Client: A tryptophan on one of the target's helices sits among several loops of my antibody Fv. The target is N-(5'-phosphoribosyl)anthranilate isomerase from Alphaproteobacteria, possibly just one domain of it.

Target sequence: MYNPFIQRIFQSRQARNGGLVRRNIGWVNLFASMEQLEAEVRRRGFHMFVVGDQALILCNSGGLTLVC

Starting Fv: VH: EVQLLESGGGLVQPGGSLRLSCAASGFTVGDFLMSWVRQAPGKGLELVSDIRAKNNGSATYYSDSVKDRFTISRDDSKNTLYLQMNSLRAEDTAVYYCTVHFSPELDYWGQGTLVTVSS VL: DIQLTQSPSSLSASVGDRVTITCRASQSITSSPYSVFHWYQQKPGKAPKLLIYRASNLQSGVPSRFSGSGSGTDFTLTISSLQPEDFATYYCQHFSTKTFTFGGGTKVEIK

Folding the sequences together gives this model.
């Protein structure tokens, strides 16, 4: 099902430009779920990280290398 | 089209009980944050209770003014949100609004139903 | 818990006037990743409607004469040229992952 909170993340300027979008996990869980967010990130071929209480979504499909 | 229609308000004596209903259309009640917000005559807005989506455990919140007297619930088969109000007091007299939030900045409100608690 | 204090509680103004309404929070809102600040408009007999979200962003369909500003504990709603349809009560709101609260309201009346 379409979730307006999740879809709006990917309509942001940062997302459209292939950048990094940051969302607080508390807000994600209030209006959606981390499971729903993960599914949409996977569907788009993007990358998602959890750092502390933040979900970080890298909105491009490039190969990922963890440097540090 | 999202719509919320409250019903069940009326005149009730102190100590009495009343159940409010909010019939929803255009979305599934259990998928989103839903709330009851009240407004006493000539006064401001007060969050009464909310219920979280099923995907996040359906956790509930109650304001201190109604805790242990009011119960929020929903019936997915009827796509309806409820507020069971027990041990009613004069200060519970208000218009009760049903709300849904899809995000912090996207919400819908019903038209409200009046509850009057008076001898 | 964050308490919101609106000023003034009421005001009288004429069509075309510039109107300013303030809201003060008991704690900083913008320093918390779990909190946002909104303005609502309510006309008599109607449910409130979201007017400005996240302090300064106009909701879809809201005329550009409305603007919001502020951060931390102090927030302002401005109507640059009051129109007849703007006579209403305005509420500030703190919305958090735990709960939401409203200010006491500011009633804007025709002079």

Consultant: That is W27, with L30 and F31 beside it and P4, F5 and R8 on another helix. Target residues have no prefix, while H: and L: mark the binder's heavy and light chains, each numbered sequentially. Every structure and outcome here comes from a model's predictions, with nothing measured. Each design is compared with the template, the best one so far.

Client: What does N to H at position H:55 do?

Consultant: It gives a better predicted binder and becomes the template. In CDR-H2, the asparagine only grazes Q36. Histidine lies against A32 and S33 and hydrogen-bonds to the A32 backbone, so its larger polar ring probably fits this target loop more closely.

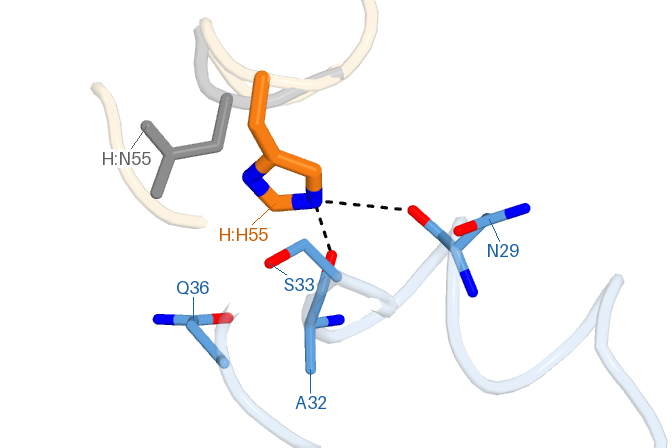
N to H at position H:55 near N29, A32, S33 and Q36, with the old side chain gray, the new one orange and the target blue. Dashes in these pictures mark polar contacts in a single prediction; the text counts only contacts that most of the models share.

Client: And S to T at position H:103, with Y to T at position L:34?

Consultant: The pair ranks higher and is carried forward. In CDR-H3, serine hardly reaches F5, R8 or F31, whereas threonine, with its extra methyl, rests on F5 and hydrogen-bonds to R8. In CDR-L1, the tyrosine's contacts with N24, G26, W27 and D53, hydrogen bonds included, give way to a light touch on N24 and W27. Neither substitution can be credited alone.

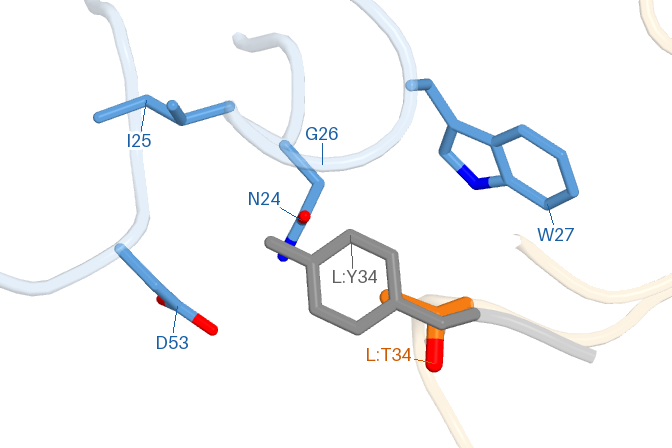
Y to T at position L:34, beside N24, I25, G26, W27 and D53.

Client: What about F to W at position L:95?

Consultant: The prediction is about level, so the template stays. This CDR-L3 phenylalanine lies against W27 and F31, and tryptophan extends that to L30. Elsewhere H:N56 gains a hydrogen bond to the A32 backbone and H:T103 meets P4, without evident benefit.

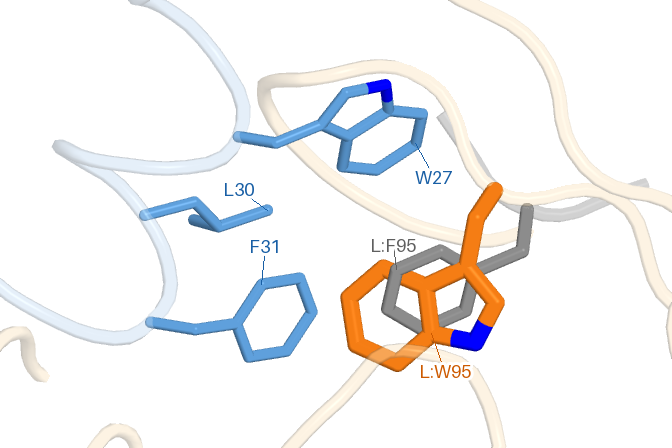
F to W at position L:95, with W27, L30 and F31.

Client: Suppose H goes back to N at position H:55, with T to N at position L:34?

Consultant: That design comes out behind in the prediction. H:N55 loses the histidine's close fit on A32 and S33 and its hydrogen bonds to the backbone of N29 and A32. L:N34 gains a hydrogen bond to N24. The reversal is the likelier cause, since it undoes an earlier gain.

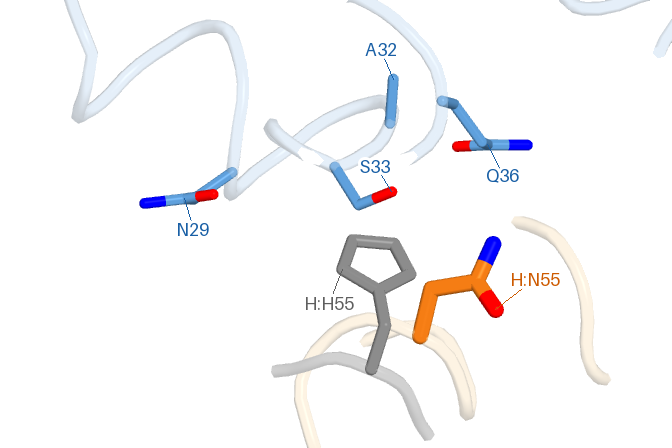
H to N at position H:55, near N29, A32, S33 and Q36.

Client: How does H to I at position H:55 fare?

Consultant: It ranks about the same. Isoleucine cannot make the histidine's hydrogen bonds but settles against S33 and Q36, so nonpolar contact may serve instead. The hydrogen bond from H:T103 to R8 also disappears.

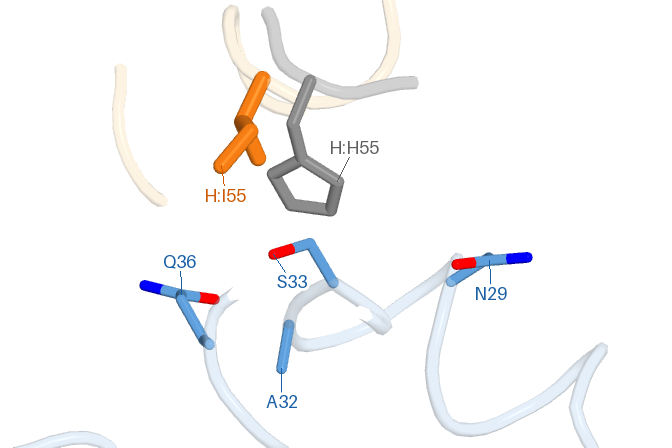
H to I at position H:55, alongside N29, A32, S33 and Q36.

Client: Take P to V at position H:104, with V to M at position L:36.

Consultant: The model sees little difference. Valine covers W27 and F31 as proline does, and methionine takes over the contact with W27, though H:T103 loses its bond to R8. These nonpolar replacements seem to suit the aromatic surface equally well.

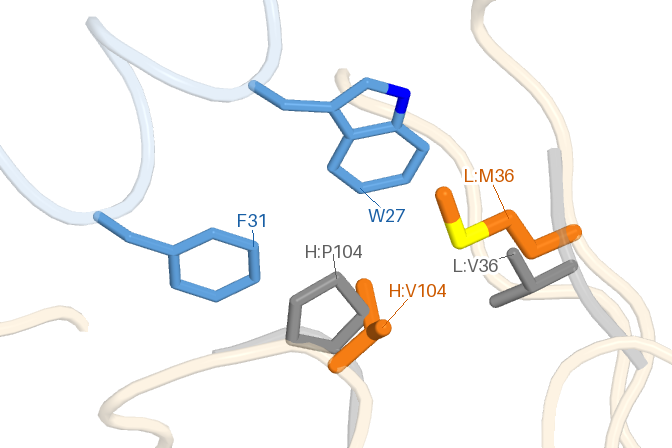
P to V at position H:104 and V to M at position L:36, around W27 and F31.

Client: And F to V at position L:95?

Consultant: It holds level with the template. Valine keeps W27 but no longer reaches F31, and the H:T103 bond to R8 drops out. An aromatic ring appears dispensable here.

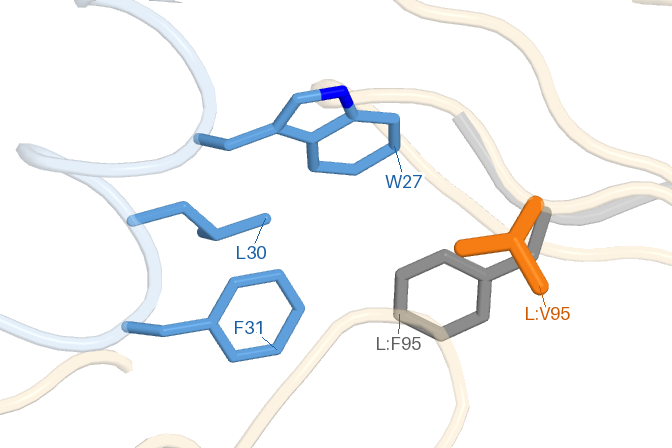
F to V at position L:95, facing W27, L30 and F31.

Client: What happens with T to N at position L:97?

Consultant: The ranking hardly moves. Threonine in CDR-L3 touches G26 and W27, and asparagine only W27. L:T34 now sits more snugly on N24 and W27, which may compensate.

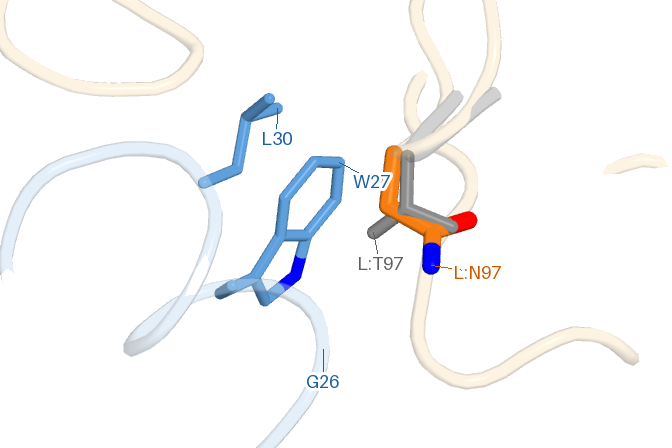
T to N at position L:97, near G26, W27 and L30.

Client: How about F to I at position H:32?

Consultant: It is about as likely to bind, by the model. This CDR-H1 residue trades contact with P4 for contact with F31, one nonpolar partner for another.

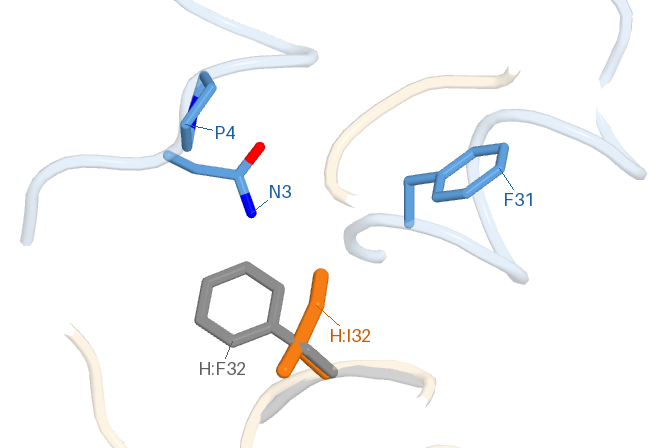
F to I at position H:32, with N3, P4 and F31.

Client: And F to M at position H:32?

Consultant: That is a tie as well. Methionine stays on P4, while H:T103 loses its bond to R8. The position seems to accept varied hydrophobic shapes.

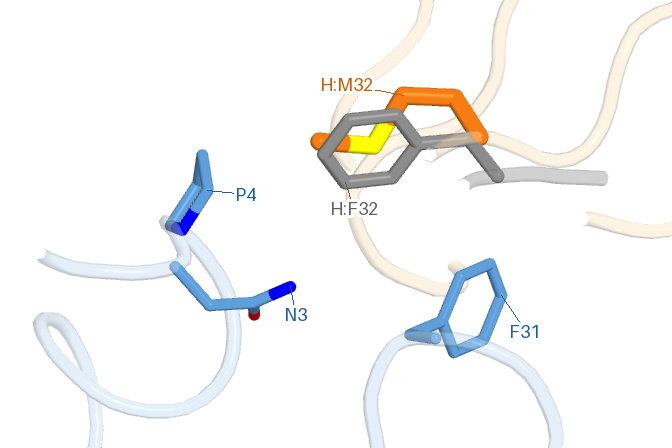
F to M at position H:32, beside N3, P4 and F31.

Client: What does F to D at position L:95 do?

Consultant: It makes a far poorer predicted binder. Aspartate gives up F31 and only brushes W27. Since valine is tolerated, smaller size alone is an unlikely cause. More probably, a charge is costly to bury against these rings, and the contact with W27 matters.

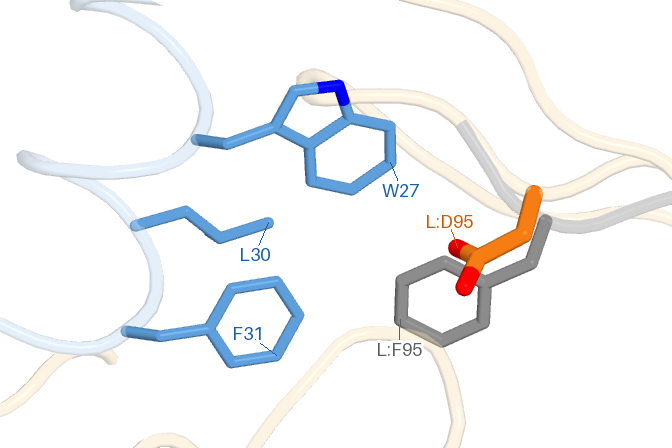
F to D at position L:95, facing W27, L30 and F31.

Client: Consider H to R at position H:55.

Consultant: It ranks much like the template. Arginine merely skims S33 and Q36, and both the histidine's hydrogen bonds and the H:T103 bond to R8 are gone. The contacts do not explain why arginine holds up where asparagine does not.

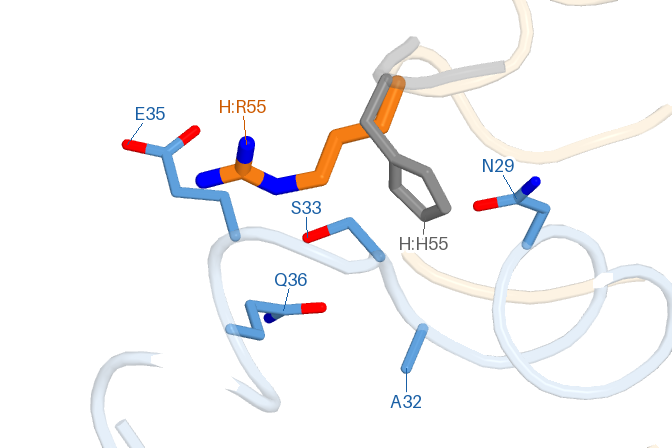
H to R at position H:55, near N29, A32, S33, E35 and Q36.

Client: What about T to S at position H:103, with T to M at position L:97?

Consultant: This design is less likely to bind, by the model. Serine keeps F5 but lacks the bond to R8. Methionine touches G26 and W27 as threonine does, while L:V36 loses W27. Other designs shed the R8 bond harmlessly, so weaker coverage of W27 may contribute, but the substitutions cannot be separated.

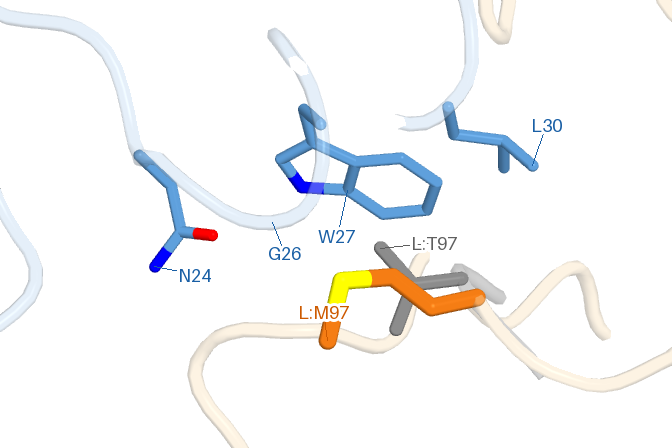
T to M at position L:97, with N24, G26, W27 and L30.

Client: And L to Y at position H:106, with T to I at position L:34?

Consultant: The pair ranks lower. Leucine in CDR-H3 scarcely meets P4, whereas tyrosine presses against P4 and R8. Isoleucine stays as loose on N24 and W27 as threonine. The added contact leaves the decline unexplained.

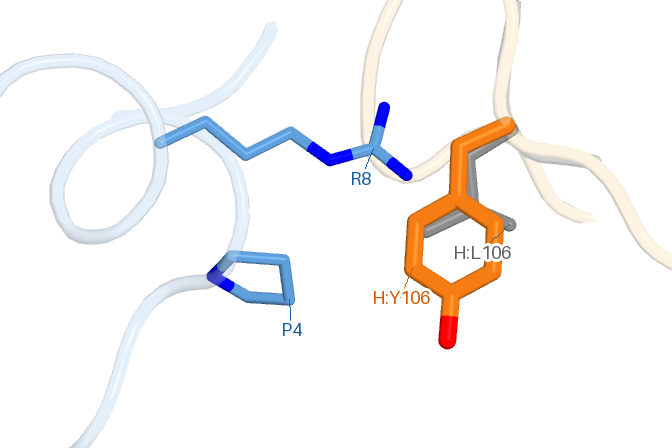
L to Y at position H:106, beside P4 and R8.

Client: How does F to I at position L:95 fare, with S to Y at position L:96?

Consultant: It falls far behind in the prediction. Isoleucine loses F31 and hardly touches W27, and tyrosine engages W27 and L30 no more than serine does. New contacts from H:N56 to N29, H:T103 to P4 and the L:T34 backbone to W27 do not rescue it. Valine is tolerated at L:95, so the bulky neighbor may be disturbing the loop, though that is uncertain.

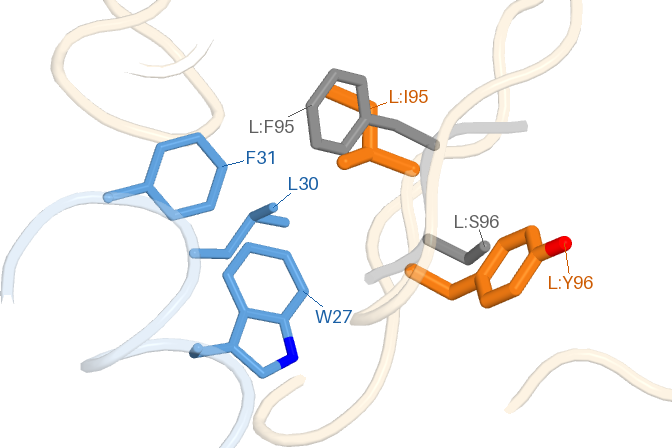
F to I at position L:95 and S to Y at position L:96, near W27, L30 and F31.

Client: Take N to D at position H:56, with P to R at position H:104.

Consultant: That ranks far lower. Aspartate rests on N29, where asparagine only brushes N29 and L30. Arginine still touches W27 and F31, but the binder shifts on the target and H:F32 loses P4. A long, charged side chain in proline's compact nonpolar spot is a plausible cause, though aspartate may share the blame.

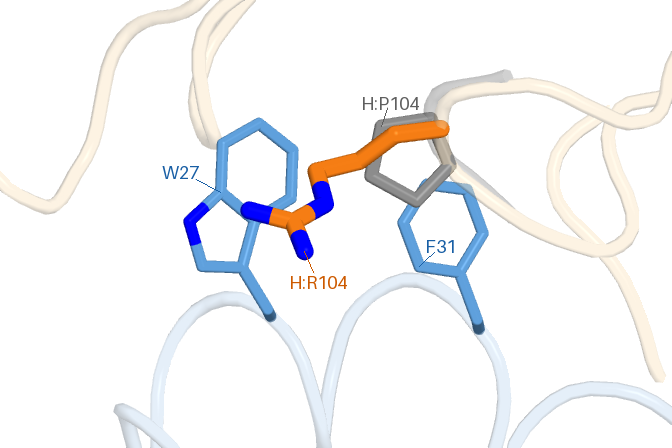
P to R at position H:104, against W27 and F31.

Client: What about L to F at position H:33, with P to D at position L:33?

Consultant: It comes out ahead in the prediction and becomes the template. Phenylalanine in CDR-H1 keeps leucine's contact with L30. Aspartate in CDR-L1 retains proline's backbone hydrogen bond to W27, lies against N24, and hydrogen-bonds to N24 and Q54, despite the like charge of D53 nearby. H:N56 also gains a bond to the A32 backbone. The new polar contacts may explain the gain, but neither substitution is tested alone.

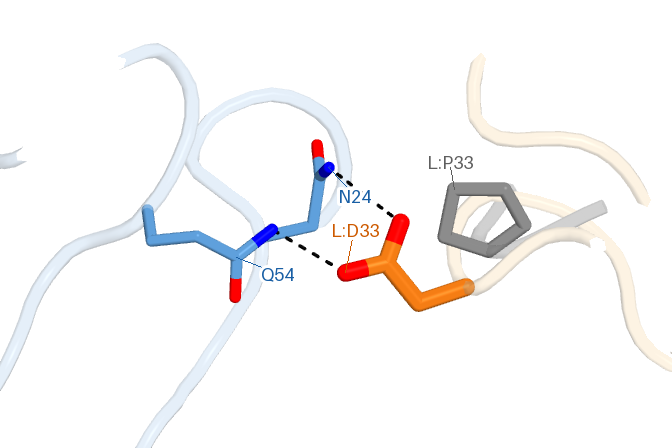
P to D at position L:33, with N24 and Q54.

Client: Which design is best overall?

Consultant: That last one, carrying H:F33, H:H55, H:T103, L:D33 and L:T34. It ranks far above the start, and its predicted interface is confident.

Final Fv: VH: EVQLLESGGGLVQPGGSLRLSCAASGFTVGDFFMSWVRQAPGKGLELVSDIRAKHNGSATYYSDSVKDRFTISRDDSKNTLYLQMNSLRAEDTAVYYCTVHFTPELDYWGQGTLVTVSS VL: DIQLTQSPSSLSASVGDRVTITCRASQSITSSDTSVFHWYQQKPGKAPKLLIYRASNLQSGVPSRFSGSGSGTDFTLTISSLQPEDFATYYCQHFSTKTFTFGGGTKVEIK

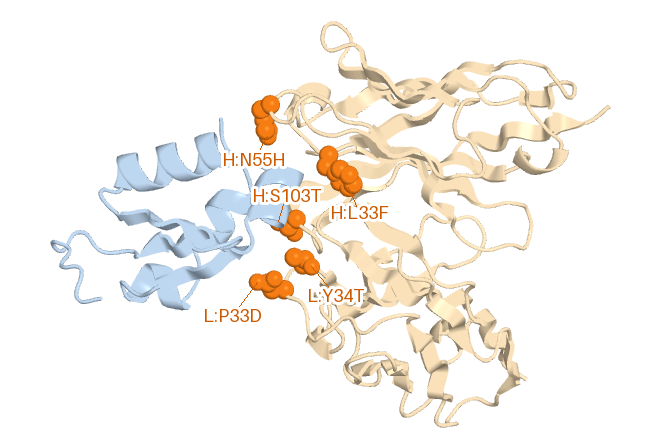
The final complex, with the target pale blue, the binder pale orange and side chains that differ from the start as orange spheres.

Client: So what does this target want from a binder?

Consultant: The predictions favor nonpolar cover over W27 and F31, from L:F95, H:P104 and L:V36, supported by H:H101 and L:T97. Shape is negotiable, since F, W and V all serve at L:95. Hydrophobic residues also suit the neighboring surface, with H:F33 on L30 and H:F32 and H:F102 on P4.

Around that core, the favored design is polar: H:H55 and H:N56 meet the backbone near A32, H:T103 hydrogen-bonds to R8, H:E105 forms a salt bridge with it, and L:D33 engages N24 and Q54.

The predictions argue against aspartate at L:95 and asparagine at H:55. Less certainly, because they come from paired substitutions, they discourage arginine at H:104 and tyrosine at L:96 or H:106. Extra contacts alone do not reliably make a better predicted binder.